Target, a histidine kinase/HSP90-like ATPase domain-containing protein from Spirochaetota (possibly one domain of it): MILKNYQNMLQINYKVREDMDLFKNVKNGFIEMIFGPRWTYIATVRTFLQNFLSITLADNKWADVISMAASELLENAVKYASEEGTKIQVEHKKEDNKLFLHVENFSYQDNIKILQKEIEFITSGDPQEVYLKKMQEAALRTDGGSQLGLARIRYESNASISFDVEGDLVKVTVIFDLK

Starting minibinder, the first parent: DDDPVVADLDLLSPNRVRVEFRPPGEPPVLVDFRFNEPIEEVTVELEDDTLILTVVVGGRTFVFEIR

The two are predicted to dock like this:
């Protein structure tokens, strides 16, 4: 593969590894994106995922829903993160026709507790009832409407949302059934 | 007066590319794409302060932009 650089303000260093890859190629439509310590590029990631999923799933509606979910998860990472640096992973398991969206970041314990309560609320009841309640909270000009986007996604796409914590590391997962 | 943006492209396997962008004076951005098909082409361009990474896989073009 030939790589070309035409611009003075861009320096490209190439490295091609001569690995004996004993593992087979990724078989499940897997893409993994790892952001370094600076993650102000939420919109960039959303746009890429929307384009990528629109093509690979051949379904613009799923591409829109999943990329919107990614944006919501990345916004949580910003809001609650103790430091820059966020990891987002997308895995399409074709055998189950499911897509897994993971976002993880480090957070302060107080913020972890806040986010945990918010996620537990939007996952503990009927999706439609929870979404309507979040819409009402947003309309009242209170500090309401937190996680409104994820509540909407859970209701409209029948997605599963989970929350995992290991020490200071928070991982939020959304699972889509791509029927 | 500005130092160049440095991009390290690491072709880890036929299906995986890792790119580390190092804008001067800012934290690096690491992007690690792993596809289920071999990569056909990878290009990096700088256009109006926007870094453009293009990856061609399975005859499909994927574009990642960093501003």
């Amino acid at each position: 593969m030939i790589l070309k650089n035409y611009q003075n303000m861009l320096q490209i260093n190439y490295k091609v590894r001569e690995d004996m890859d004993l593992f087979k190629n990724v078989k499940n439509g897997f893409i993994e994106m790892i952001f370094g310590p600076r993650w102000t590029y939420i919109a960039t990631v959303r746009t890429f995922l929307q384009n990528f999923l629109s093509i690979t799933l051949a379904d613009n509606k799923w591409a829109d829903v999943i990329s919107m979910a990614a944006s919501e998860l990345l916004e949580n990472a910003v809001k609650y993160a103790s430091e820059e640096g966020t990891k987002i992973q997308v895995e399409h398991k074709k055998e189950d026709n499911k897509l897994f969206l993971h976002v993880e970041n480090f957070s302060y314990q107080d913020n972890i507790k806040i986010l945990q309560k918010e996620i537990e609320f939007i996952t503990s009841g009927d999706p439609q009832e929870v979404y309507l309640k979040k819409m009402q909270e947003a309309a009242l000009r209170t500090d309401g409407g937190s996680q409104l986007g994820l509540a909407r996604i859970r209701y409209e796409s029948n997605a599963s949302i989970s929350f995992d914590v290991e020490g200071d590391l928070v991982k939020v997962t959304v699972i889509f059934d791509l029927k | 007066d500005d130092d160049p943006v440095v991009a390290d492209l690491d072709l880890l396997s036929p299906n995986r590319v890792r790119v580390e962008f190092r804008p001067p004076g800012e934290p690096p951005v690491l992007v690690d794409f792993r596809f289920n098909e071999p990569i056909e082409e990878v290009t990096v361009e700088l256009e109006d302060d926007t870094l453009i990474l293009t990856v061609v896989v399975g005859g499909r073009t994927f574009v990642f932009e960093i501003r």

All structures and binding changes here are computational predictions, not measurements.

Trial 1. Introduced into the parent, Asp8Gly produces no net change in predicted binding. The binder's first strand loses its Asp8 hydrogen bond to target Asn13, and the pose shifts, trading contacts at target Met9 and Leu10 for others nearby, which may compensate. The parent stays.

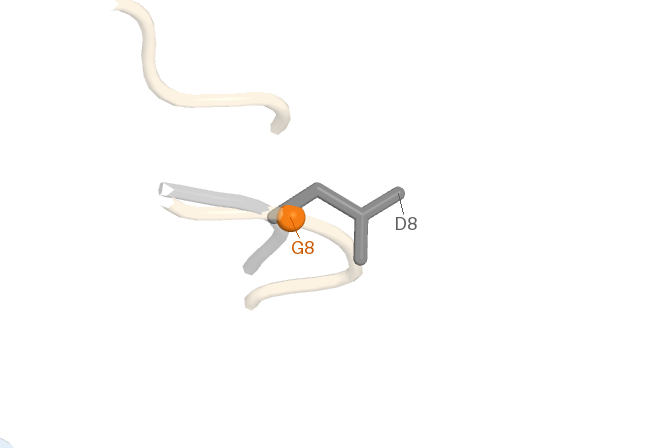
Asp8Gly with the parent laid onto the new pose, old side chain gray and new orange; target residues, blue elsewhere, are too distant to draw. Throughout, dashed lines are the polar contacts of just the one model drawn; the text follows the consensus of the predictions, so the two can differ.

Trial 2. Flag on Glu26Leu: possible no-op for predicted affinity. This loop position gives up its salt bridge to target Arg38, and leucine finds no lasting partner, so the charge pair appears dispensable. The mutation is not kept.

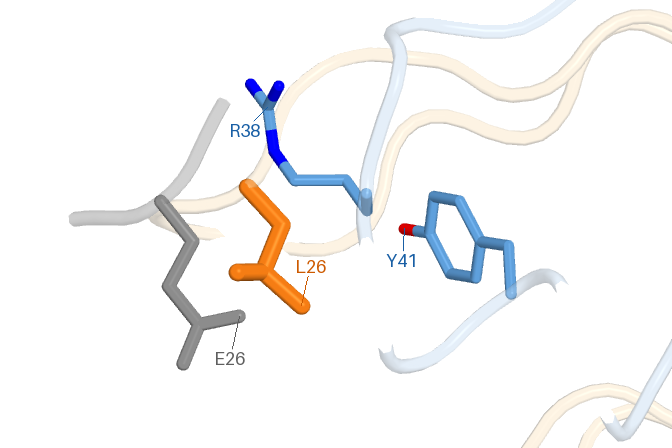
Glu26Leu with target Arg38 and Tyr41.

Trial 3. The modelled interaction between the target and the Pro4Trp+Asn15Trp+Phe62Glu variant suffers badly, and no reliable pose emerges. In the parent, which stays, loop residue Pro4 touches target Met9, Asn15 has no stable contact, and Phe62 on strand 6 rests against target Phe48, Phe52 and Ile55. A charge on that hydrophobic helix face is a plausible cause, though the tryptophans could contribute.

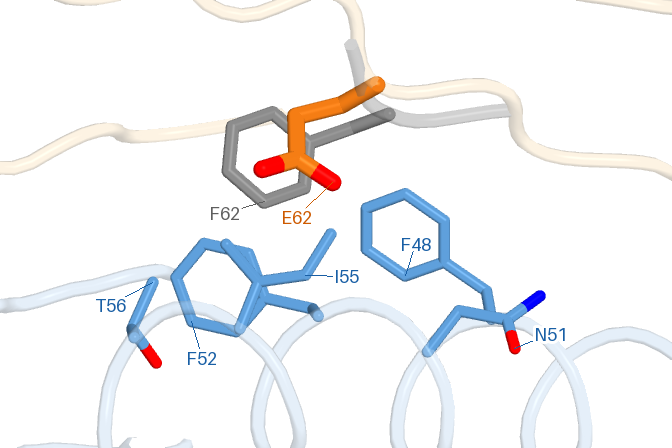
Phe62Glu laid onto the parent's pose, with target Phe48, Phe52 and Ile55.

Trial 4. In terms of predicted binding, Asn36Gly leaves the binder on par with the parent. The loop loses its contact with target Lys27, which apparently contributes little. The parent stays.

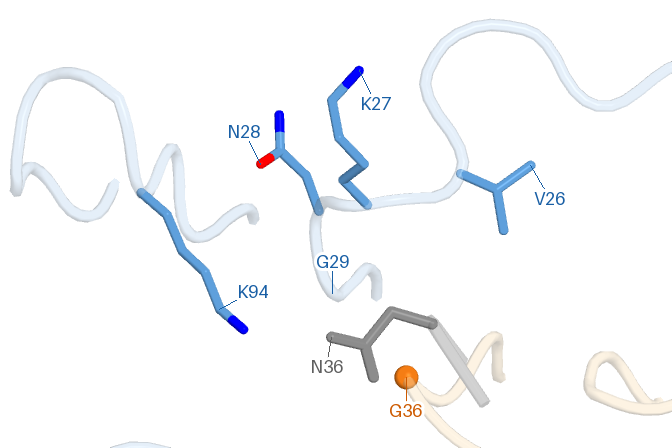
Asn36Gly with target Val26, Lys27, Asn28 and Lys94.

Trial 5. Introduced into the parent, Arg34Lys produces no net change in computed binding. Lysine on strand 3 still lies against target Phe30, and gains hydrogen bonds to the backbone of target Asn28 and Phe30. One long, positive side chain seems able to replace another. The mutation is not kept.

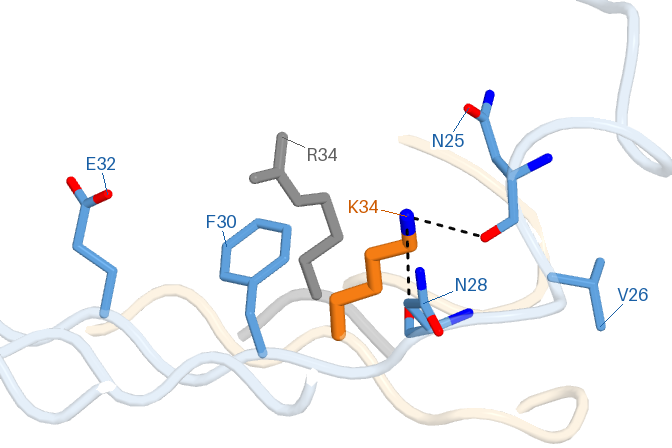
Arg34Lys with target Val26, Asn28, Phe30 and Glu32.

Trial 6. Flag on Asn36Asp+Glu41Phe+Glu45Met: predicted affinity looks unchanged. Binder position 36 leaves target Lys27 for contact with target Phe30 and a salt bridge to target Lys94. On strand 4, position 41 still lacks a steady partner and position 45 still only grazes target Leu10, so the new hydrophobic groups probably have little to bury. The parent stays.

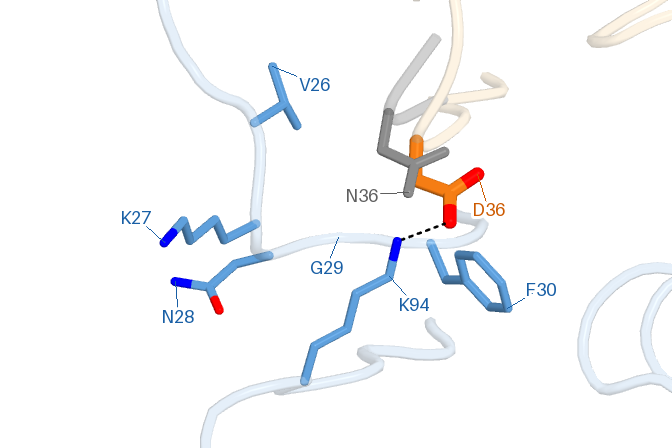
Asn36Asp with target Lys27, Phe30 and Lys94.

Trial 7. The predicted interaction between the target and the Val5Leu+Val6His+Arg34Val variant suffers. In the parent, Val5 pairs with the backbone of target Met9 and Gln11, Val6 touches target Gln11, and Arg34 meets target Phe30. The variant cannot be placed with confidence, so its contacts cannot say which mutation is responsible. It is dropped.

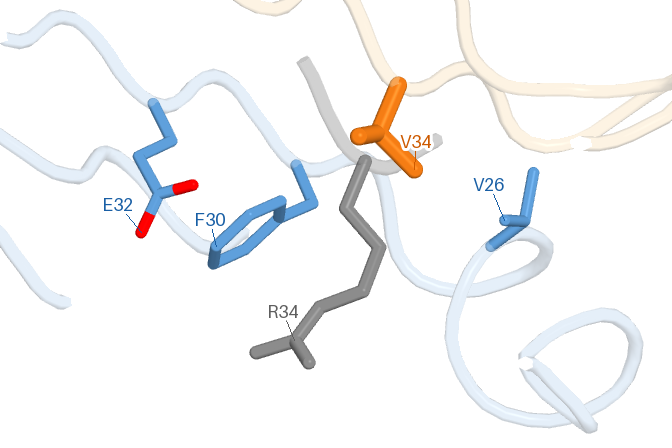
Arg34Val with target Val26, Phe30 and Glu32.

Trial 8. In terms of binding the target, Pro27Phe+Phe33Ile+Phe62Ala is predicted to make the binder far superior to the parent. Where Pro27 touched target Arg38, the loop's new ring reaches target Phe35, Gly36, Glu84 and Gly85. On strand 3, Ile33 keeps target Ile31 and exchanges target Met33 and Phe48 for Phe52. Ala62 gives up the old ring's packing and only brushes target Asn51 and Ile55.

Elsewhere, binder Val31 gains target Met33, binder Phe35 gains target Ile55, and binder Arg34 bonds to the backbone of target Asn28. The new ring may bury more surface while the smaller side chains let the sheet settle against the target, but no mutation is tested alone. This variant becomes the parent.

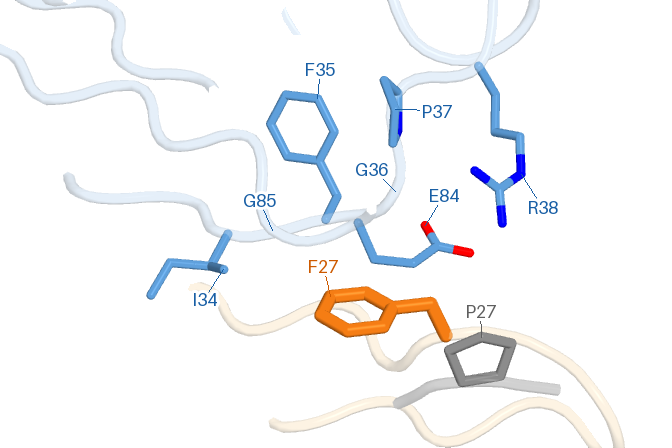
Pro27Phe with target Phe35, Gly36, Arg38, Glu84 and Gly85.

Trial 9. Introduced into the parent, Ala7Leu+Val57Tyr+Arg60Phe produces a large loss in predicted binding. Leu7 retains strand pairing and adds target Ile12, while positions 57 and 60, on strands 5 and 6, still touch target Ile55. However, the Arg60 hydrogen bond to the backbone of target Ser54 disappears, and binder Phe35 loses target Ile55. The new rings may crowd that helix, though the cause is not isolated. The parent stays.

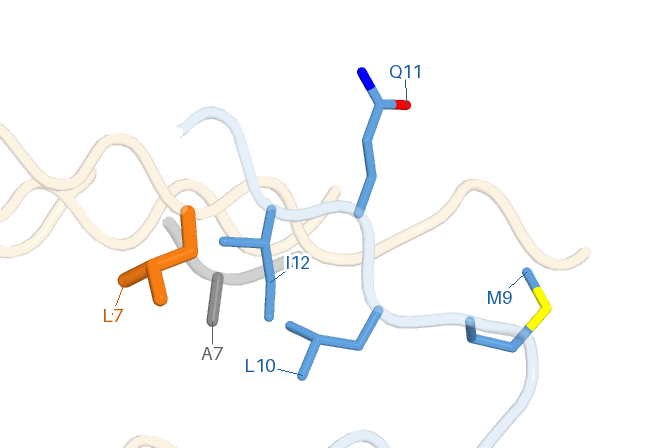
Ala7Leu with target Met9, Leu10, Gln11 and Ile12.

Trial 10. Flag on Ala7Thr+Asp8Gln+Arg34Val: predicted affinity loss. Thr7 touches target Leu10 but lacks alanine's backbone bond to target Gln11, and position 8 remains marginal. Val34 keeps target Phe30 but loses target Val26 and Asn28, presumably for lack of reach and a polar tip. Either site could account for the loss. The variant is dropped.

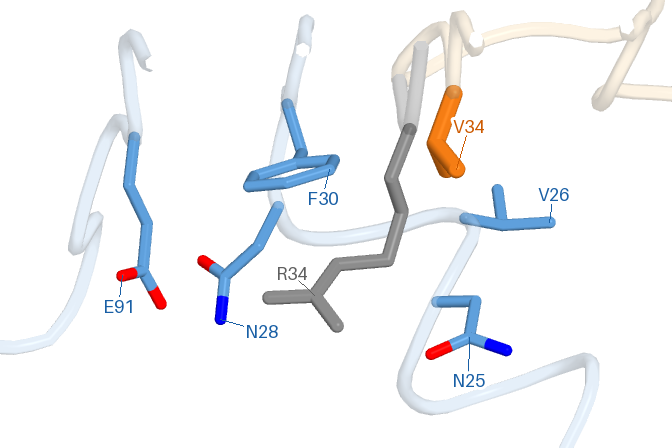
Arg34Val with target Val26, Asn28 and Phe30.

Trial 11. The computed interaction between the target and the Leu11Asp+Leu12Phe+Arg67Met variant suffers. Binder Leu11 pairs with the target strand and rests on target Tyr14, whereas aspartate holds no steady contact. The pose shifts, and pairing at binder positions 7 and 9 goes too. Positions 12 and 67 only skim the target before and after, making the charge at 11 the likeliest, though unproven, cause. The parent stays.

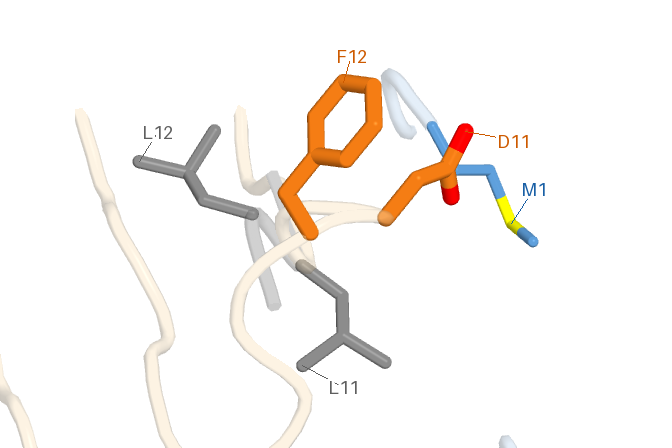
Leu11Asp+Leu12Phe with target Met1, the parent laid onto the new pose.

Trial 12. In terms of predicted binding, Leu9Glu makes the binder inferior to the parent. Leucine's backbone bonds to target Gln11 and Asn13 vanish, the pose moves, and pairing is also lost at binder Ala7 and Leu11. The hydrophobic side chain may help hold strand 1 where its backbone can pair. The mutation is dropped.

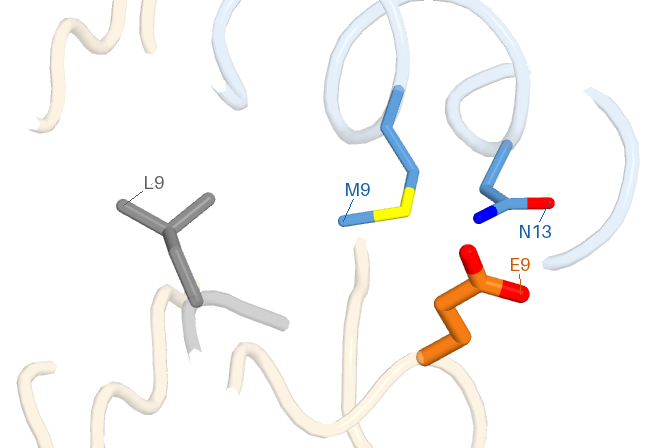
Leu9Glu with target Met9 and Asn13, the parent laid onto the new pose.

Trial 13. Introduced into the parent, Phe64Leu produces a gain in predicted binding. On strand 6, phenylalanine met only target Phe48, while leucine nestles among target Met33, Thr44, Val45 and Phe48. The backbone of binder Glu65 now bonds to target Thr44, and binder Val5 regains its pairing with target Met9. A smaller, branched side chain probably fits better between the target's strand and helix. This variant becomes the parent.

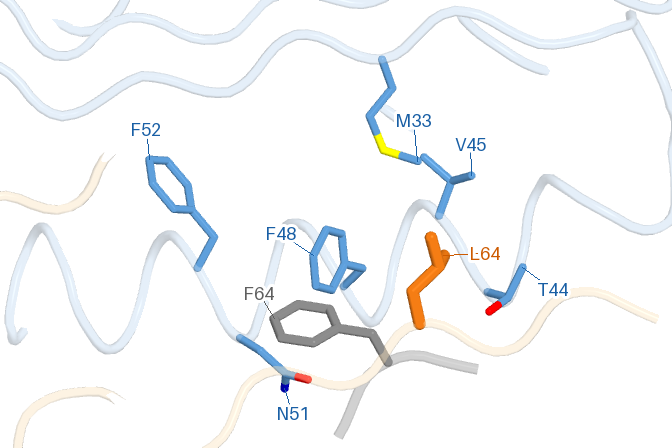
Phe64Leu with target Met33, Thr44, Val45 and Phe48.

Trial 14. Flag on Asp32His: possible no-op for computed affinity. Either residue on strand 3 touches target Phe30 and pairs with target Glu32 through the backbone, which may explain why side-chain charge matters little. The parent stays.

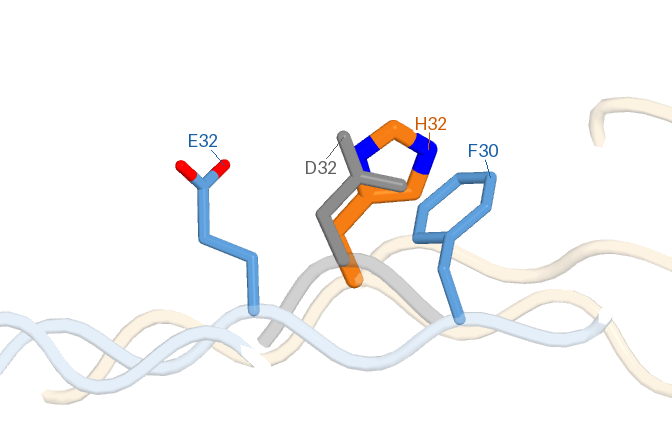
Asp32His with target Phe30 and Glu32.

Trial 15. The modelled interaction between the target and the Leu11Ile variant is essentially unaffected. Isoleucine preserves the backbone bonds to target Lys15 and Arg17 and the contact with target Val16, adding target Tyr14. Either aliphatic side chain seems to serve. The mutation is not kept.

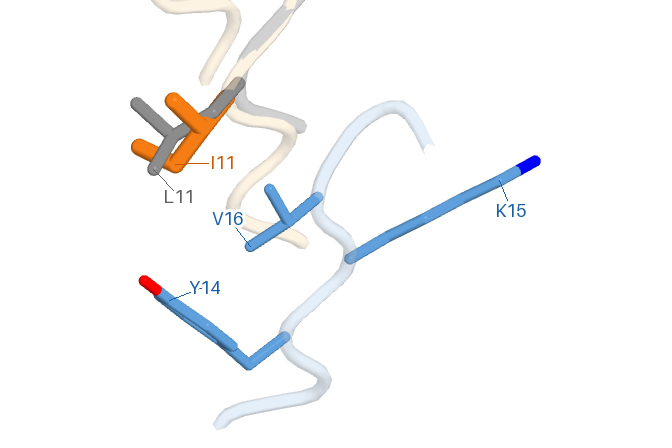
Leu11Ile with target Tyr14, Lys15 and Val16.

Trial 16. In terms of binding the target, Leu9Gly is predicted to make the binder inferior to the parent. Leucine lies against target Tyr14 and pairs with target Asn13 and Lys15, while glycine merely grazes target Ile12. The pose shifts, and binder Pro4 and Val5 lose target Met9. Since glutamate also fares worse here, losing leucine itself probably matters. The parent stays.

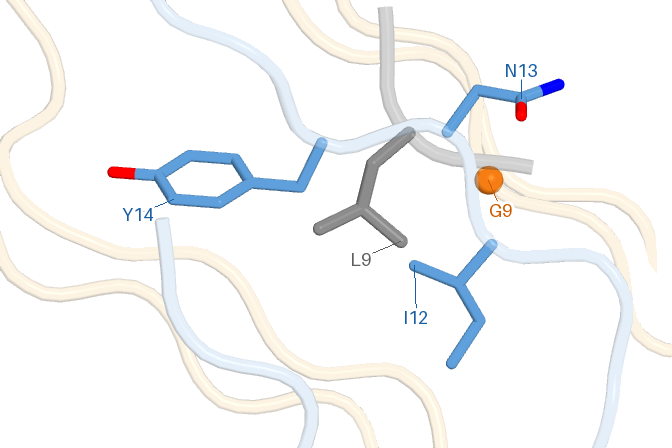
Leu9Gly with target Ile12, Asn13 and Tyr14, the parent laid onto the new pose.

The best design, Pro27Phe+Phe33Ile+Phe62Ala+Phe64Leu, has a confidently modelled interface and is predicted to bind far better than the start: DDDPVVADLDLLSPNRVRVEFRPPGEFPVLVDIRFNEPIEEVTVELEDDTLILTVVVGGRTAVLEIR

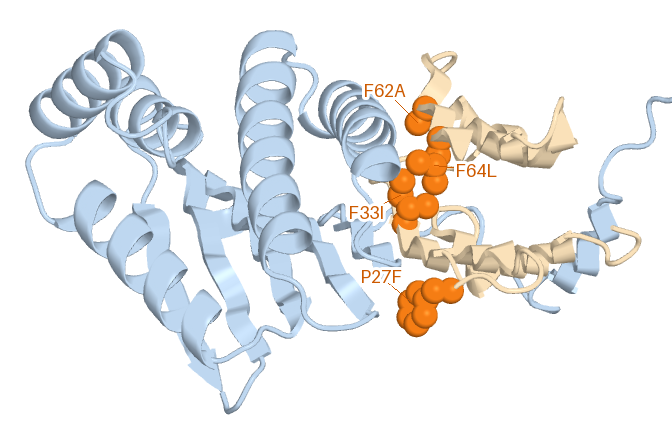
The final complex, target pale blue and binder pale orange, with side chains that differ from the start as orange spheres.

The predictions favor a binder that pairs with the target's strands and covers its hydrophobic helix face. Binder Val5, Ala7, Leu9 and Leu11 pair along target Met9 to Arg17, with leucine preferred at 9 and leucine or isoleucine at 11. Binder Leu30, Asp32 and Arg34 pair along target Phe30 to Ile34, and either arginine or lysine suits binder position 34.

Against target Thr44 to Ile55, fit appears to count for more than bulk. Leucine at binder position 64 is the only individually isolated gain. Isoleucine at 33 and alanine at 62 are favored as a set with phenylalanine at 27, which reaches target Phe35.

The predictions disfavor glutamate or glycine at binder position 9. Less certainly, because they appear only in combinations, they also disfavor acidic residues at 11 or 62, valine at 34, and aromatic rings at 57 and 60 alongside leucine at 7. The polar contacts at binder positions 8, 26 and 36 seem dispensable.